Reading a minibinder's interface with an acyl-CoA synthetase

The target is an acyl-CoA synthetase from Bacilli, possibly a single domain of the enzyme.

Target sequence: MFFIVDRRKEMIITGGENVLPSEVEAVLTTHPLVAQGVVLSFDSPKYGESVAAAVVLTEDDPDFEQKLDEHMREKLAGYKVPRMYLKVTHMPLNSTSKPDKLELQKLMNQKAQDGKAHADEI

The starting design, a 70-residue minibinder: SREELIERIKNRVRELKEIYERYWGDGSFDPDDPYDFYIIRRRIPSELLKGFESEEDLEELRRIIKEALQ

Predicted complex (target, then binder):
Amino acid sequence: MFFIVDRRKEMIITGGENVLPSEVEAVLTTHPLVAQGVVLSFDSPKYGESVAAAVVLTEDDPDFEQKLDEHMREKLAGYKVPRMYLKVTHMPLNSTSKPDKLELQKLMNQKAQDGKAHADEI
Amino acid sequence: SREELIERIKNRVRELKEIYERYWGDGSFDPDDPYDFYIIRRRIPSELLKGFESEEDLEELRRIIKEALQ
């Protein structure tokens, strides 16, 4: 009886390039502001499938996106760098107690379209 | 002054345009696109945005960003 599980099925394909979420997560979690980090894809109308990250921060910082962007750009090829960051107070979990990437995608789209930007906590 | 704040915002937006053209090689940001406006806005230092909290202020910020991207 064979069952093959390949983590490459989680791969993000952006601009014809392959991105492994685990590679990006490994760099993301080295930043002192990041308590937890989950890398996922989201679809933007302009860019298609794109790299994004959801983070639980170690402390509040209103400039965390700028700081993480600089950190990631220093360490990764540009196509692997997240275009969007979502701060969450707690990481949403699915029924198997893993990060709920579908819920995170929904929250990212809502936050990007919310003109008032009050959705720092989820 | 508010004029000095606006010029600092424009300079940061011009810097972001150069960074992202270099990194992604795709078209310029469009602040009428909600994803682009969010991406740009969240990379401007928060100290520069303290005067832009109302809905009217956000529309002004959008115009400032458009001008800088031209």

The site spans a target helix bearing E65, D69 and R73, the stretch from G78 to Y85, the region from F42 to Y47, and a helix near the C-terminus. The structures and binding effects described here may be plausible, but all are computed and none measured. Each variant makes one edit to the binder's parent sequence, the best design so far, and replaces it only if it does better.

What does P31Y do in the loop after the binder's first helix?

Result: Predicted binding is weaker. Neither proline nor tyrosine holds a steady target contact. Elsewhere, binder R12 loses its hydrogen bond to target Q66 and binder P34 leaves target Q113, so the effect may be indirect.

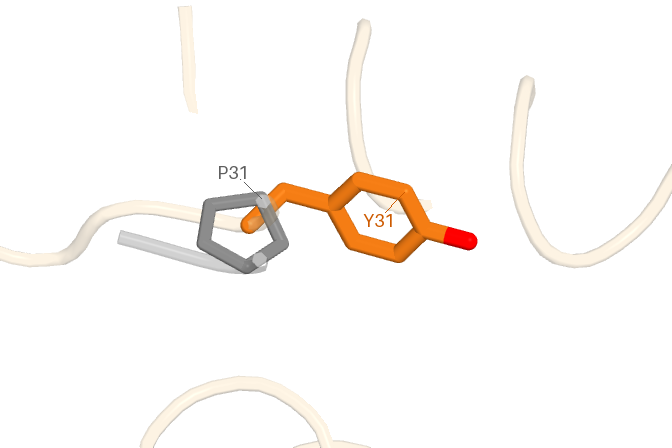
P31Y, with no target residue near enough to draw; close-ups show the old side chain in gray, the new in orange and target residues in blue. In every panel, a dashed line is a polar contact in that particular model; the description keeps to bonds found in a majority of the models.

How does I39W fare in helix 2?

Result: The edit is predicted to destabilize the complex greatly. Isoleucine rests against target R83 and M84, while tryptophan keeps only R83. The binder shifts, and helix 1 loses hydrogen bonds to target D69, R73 and G78. The large ring probably does not fit.

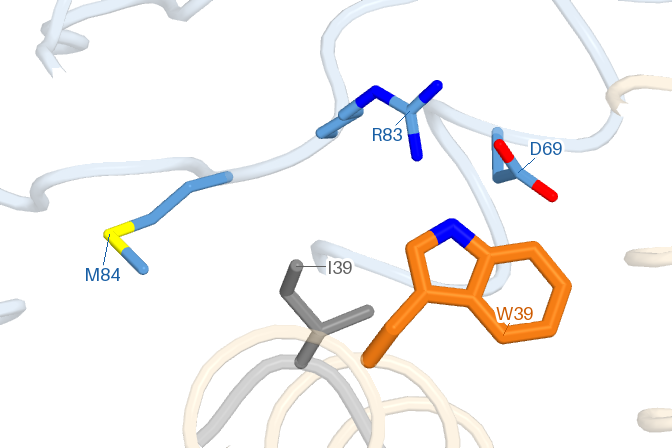
I39W with target D69, R83 and M84.

What follows from W24T in helix 1?

Result: The variant is far less likely to bind, by the model. Tryptophan lies against target R83 and hydrogen-bonds to the backbone of target G78. Threonine is presumably too short for either job, though no reliable bound structure emerges to confirm this.

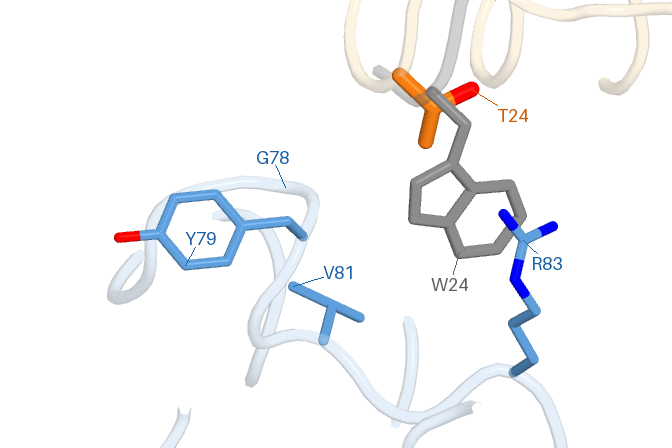
W24T laid onto the parent's pose, with target G78, Y79, V81 and R83.

What happens with Y38G in helix 2?

Result: This is a poorer predicted binder. Tyrosine covers target M84, K111 and A112 and hydrogen-bonds to the backbone of target Y85. Glycine makes no lasting contact, and its flexibility may also loosen the helix.

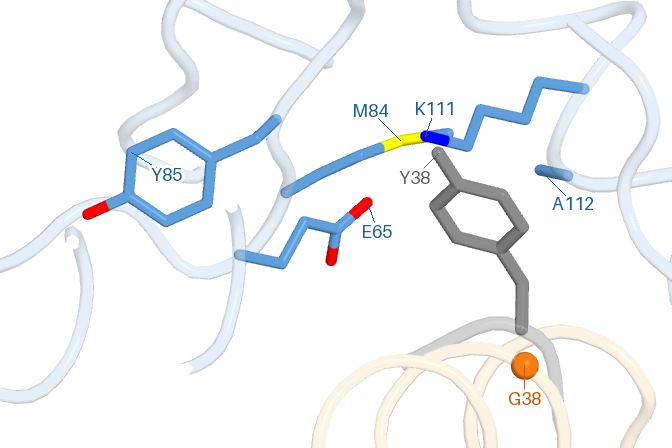
Y38G with target M84, Y85, K111 and A112.

And Y35S, a turn earlier?

Result: Predicted binding is much weaker. Tyrosine nestles among target F42, S44, P45, M84, N109 and A112, with a hydrogen bond to N109. Serine leaves just a backbone-to-backbone bond with A112, apparently vacating an important, partly hydrophobic pocket.

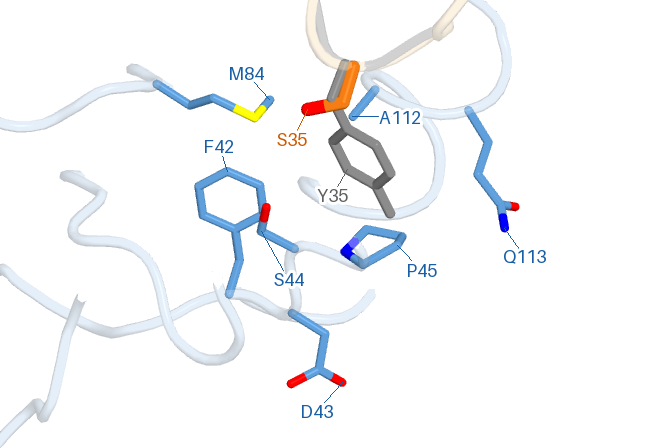
Y35S with target F42, S44, P45, M84 and A112.

What does R62Y bring to helix 4?

Result: The edit is predicted to stabilize the complex, and it joins the parent sequence. Arginine has no steady partner, whereas tyrosine packs against target K116, as binder F37 now does too. A neutral ring plausibly suits the lysine's hydrocarbon stem better than another positive charge.

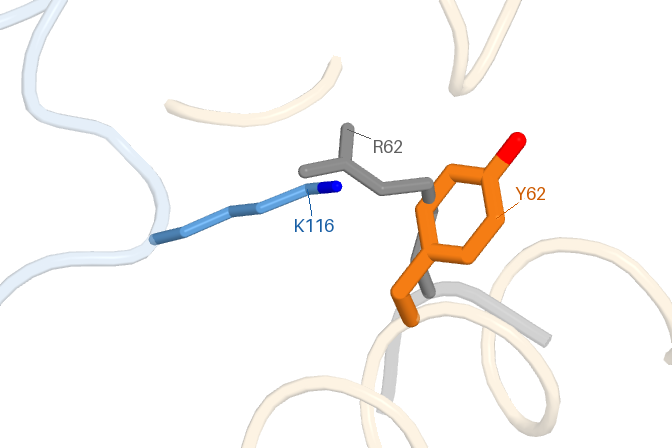
R62Y with target K116.

How does Y23M compare, in helix 1?

Result: It is superior by the score and is carried forward. Methionine gives up tyrosine's hydrogen bonds to the backbone of target R73 and L76 but still contacts target R73, G78 and V81. Binder Y20 also gains packing against target D69. A flexible nonpolar fit seems to matter more here than the hydroxyl.

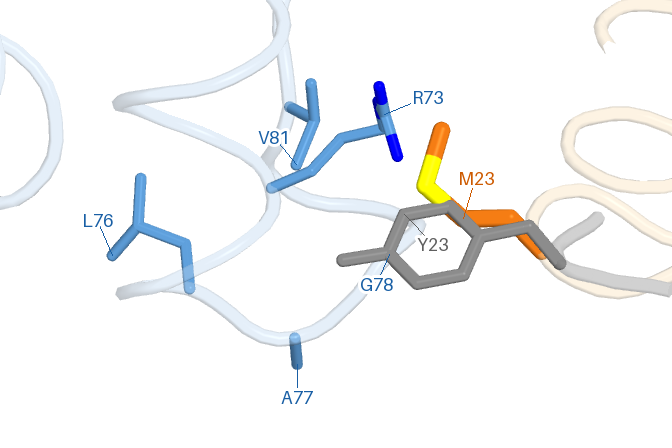
Y23M with target R73, L76, G78 and V81.

What comes of R42Q in helix 2?

Result: Predicted binding weakens. Glutamine still touches target E65 and adds a hydrogen bond to the backbone of target Y85, but it cannot keep arginine's salt bridge with E65. The charge pair appears to be worth more.

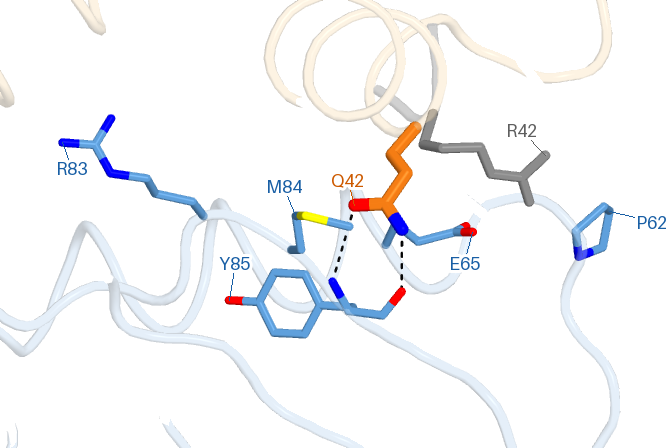
R42Q with target E65 and Y85.

What about Y38L in helix 2?

Result: The variant is about level by the score, so the parent sequence stays. Leucine retains tyrosine's contacts with target K111 and A112, though not M84. Given the glycine result, this position seems to need some packing, but not necessarily a ring.

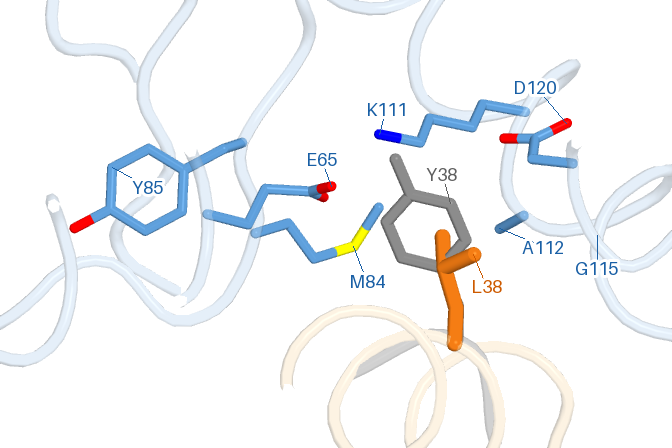
Y38L with target M84, K111 and A112.

What does the loop edit P31Y do in the present parent sequence?

Result: This is a better predicted binder, and the edit is kept. Where proline has no stable contact, tyrosine now leans on target K116. Binder F37 regains that lysine, and binder E55 reaches target I122. The parent now carries R62Y and Y23M, and either or both may explain the reversal: an edit's value depends on its background.

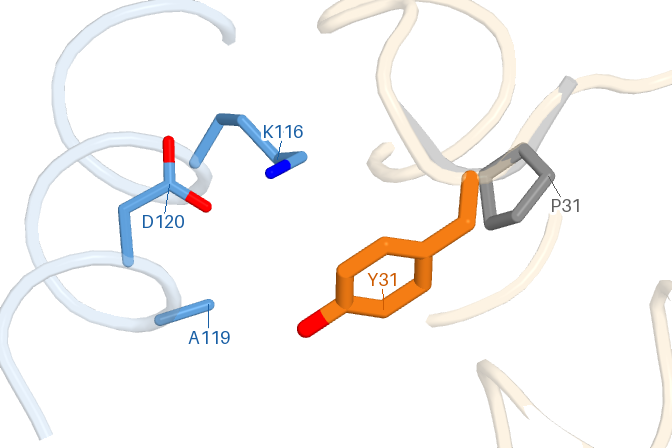
P31Y with target K116, A119 and D120.

Where does Y38K lead in helix 2?

Result: The variant is less likely to bind, by the model. Lysine hydrogen-bonds to the backbone of target K111 but gives up tyrosine's packing against target M84, K111 and A112. Repulsion between the lysines may keep it from settling there.

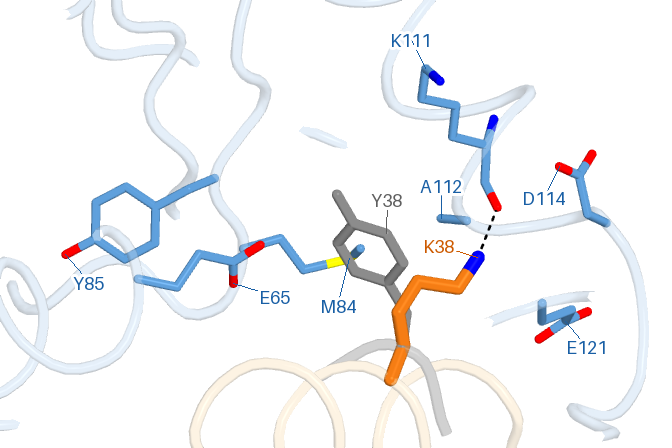
Y38K with target M84, K111 and A112.

What is the effect of Y20F in helix 1?

Result: Predicted binding is far weaker. Tyrosine packs against target D69 and donates a hydrogen bond to it; phenylalanine only grazes it. Binder Y31 also loses target K116. Since only a hydroxyl is removed, its bond to the carboxylate looks like a key anchor.

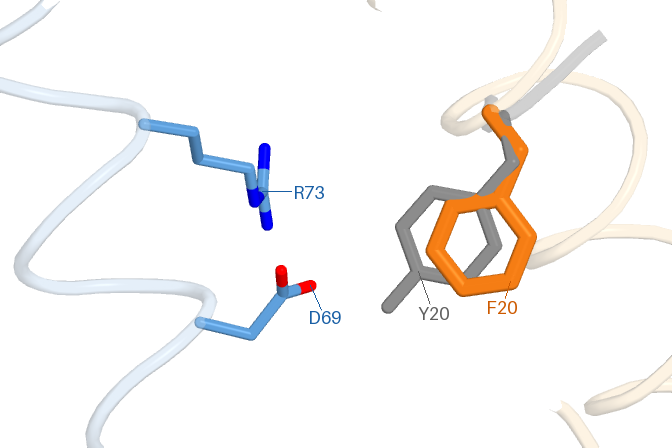
Y20F with target D69 and R73.

And the opposite exchange, F37Y, in helix 2?

Result: The edit is predicted to destabilize the complex. Both rings meet target G115 and K116, but tyrosine loses target A119. Binder Y31 leaves K116, while binder Y62 trades target H118 and I122 for it. The added hydroxyl may disturb how these rings share the surface.

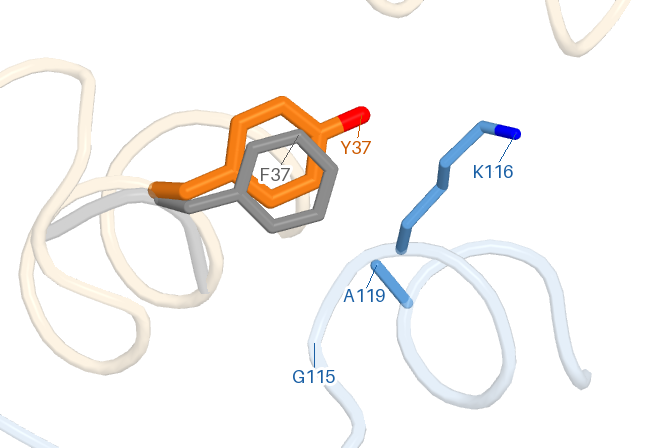
F37Y with target G115, K116 and A119.

How does Y35K fare in helix 2?

Result: It is far inferior by the score. Lysine reaches target F42 and A112 and bonds to the backbone of target D43, but loses tyrosine's hold on target S44, M84 and N109. Binder D26 also loses its salt bridge with target R83. Length alone seems no substitute for the ring.

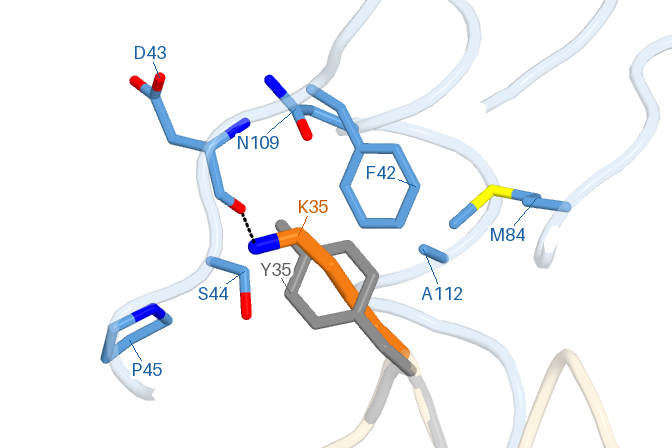
Y35K with target F42, D43, M84, N109 and A112.

What does Y38M change in helix 2?

Result: Predicted binding is essentially unchanged, and the edit is not kept. Methionine preserves the packing against target M84, K111 and A112 without tyrosine's hydrogen bond to target Y85, suggesting that this bond is dispensable.

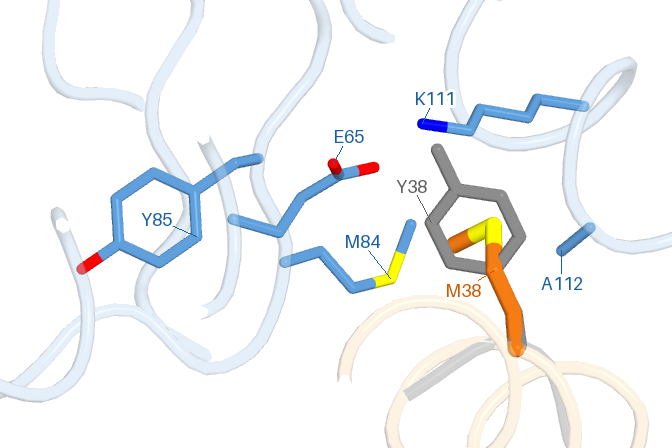
Y38M with target M84, Y85, K111 and A112.

What happens with S46K in helix 3?

Result: This is a much poorer predicted binder. Serine sits against target P62 and hydrogen-bonds to target D63 through both backbone and side chain. With lysine, the model finds no trustworthy placement. The charge might seem to suit D63, but the long chain probably cannot reproduce this close fit.

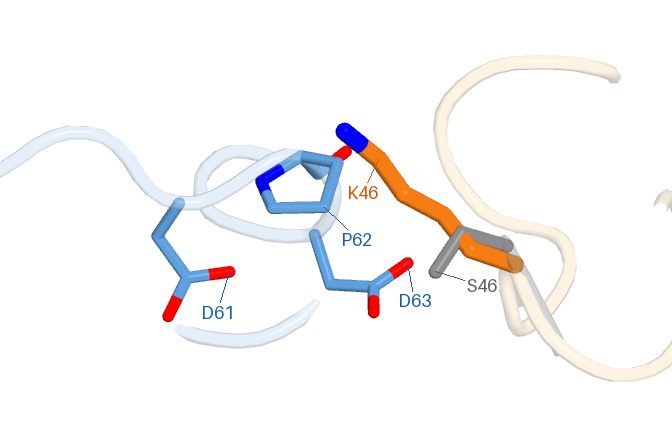
S46K laid onto the parent's pose, with target D61, P62 and D63.

And S46T at the same position?

Result: The variant is about as likely to bind, by the model, and serine stays. Threonine keeps the contact with target P62 and the hydrogen bonds to target D63, adding some packing against D63. A small hydroxyl-bearing side chain appears to suffice.

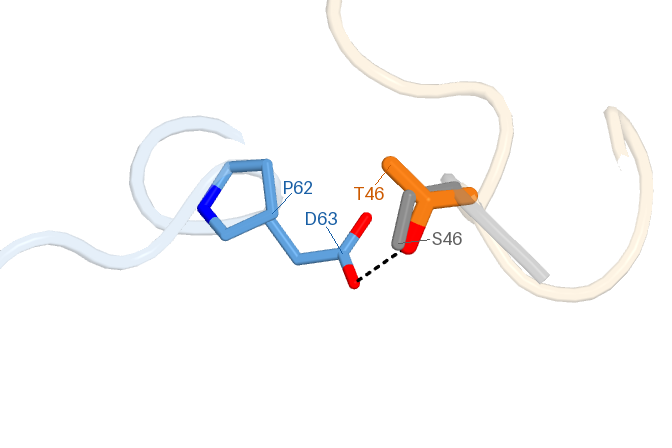
S46T with target P62 and D63.

What does Y38E do in helix 2?

Result: Predicted binding holds about steady, leaving the parent sequence in place. Like tyrosine, glutamate packs against target M84, K111 and A112. It lacks the bond to target Y85 and forms a salt bridge with K111, a gain perhaps offset by the nearby negative charge of target E65.

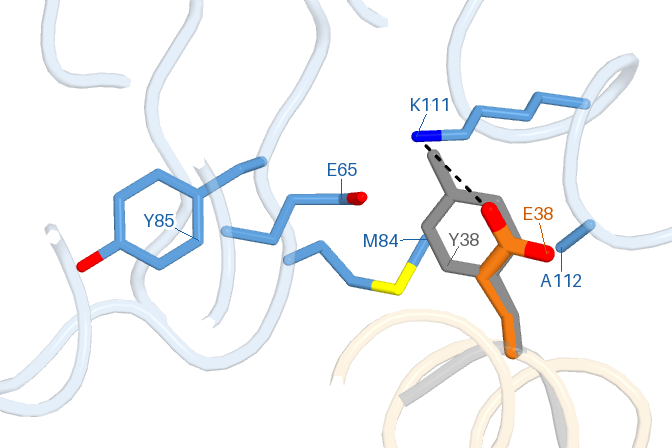
Y38E with target E65, M84, K111 and A112.

How does R43M compare, in helix 2?

Result: It is inferior by the score. Methionine keeps arginine's packing against target E65, D69 and Y85 and adds target Q66, but loses the hydrogen bond to the backbone of target R83. Binder R12 also lets go of Q66. This acidic patch probably prefers a positive hydrogen-bond donor.

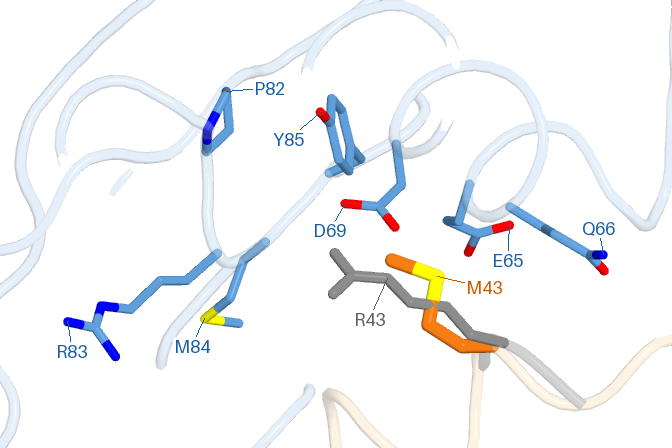
R43M with target E65, Q66, D69, R83 and Y85.

The best design overall combines R62Y, Y23M and P31Y. It is a far better predicted binder than the start, with a confidently modelled interface.

Final sequence: SREELIERIKNRVRELKEIYERMWGDGSFDYDDPYDFYIIRRRIPSELLKGFESEEDLEELYRIIKEALQ

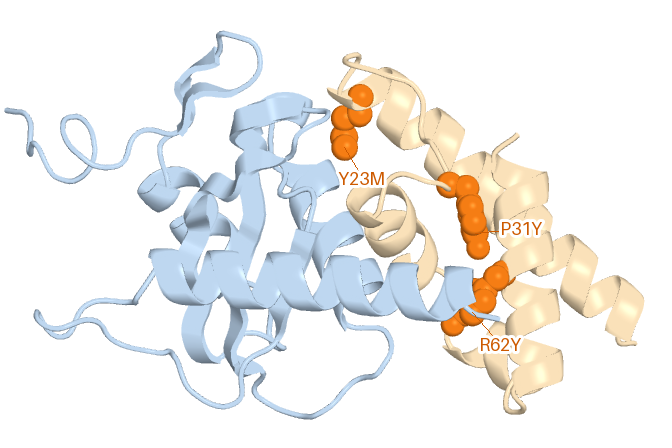
The final complex, with the target in pale blue, the binder in pale orange and side chains that differ from the start as orange spheres.

What, then, does this target want? The predictions favor a binder anchored by Y35 in the pocket around target F42, M84 and N109, W24 against target G78 and R83, and the Y20 hydroxyl on target D69. They favor a compact I39 beside target R83 and M84, serine or threonine at binder position 46 for target D63, and arginines at binder positions 42 and 43 facing the acidic helix.

Around these anchors, the predictions favor methionine at binder position 23 and the rings of Y31, F37 and Y62 along the target's C-terminal end, with Y31 helping only in the later background. Binder position 38 accepts tyrosine, leucine, methionine or glutamate, all of which pack against target K111 and A112. The binder changes to avoid are glycine or lysine at 38, tryptophan at 39, lysine at 46, a hydroxyl added at 37 or removed at 20, neutral replacements for the arginines at 42 and 43, and loss of the rings at 24 and 35.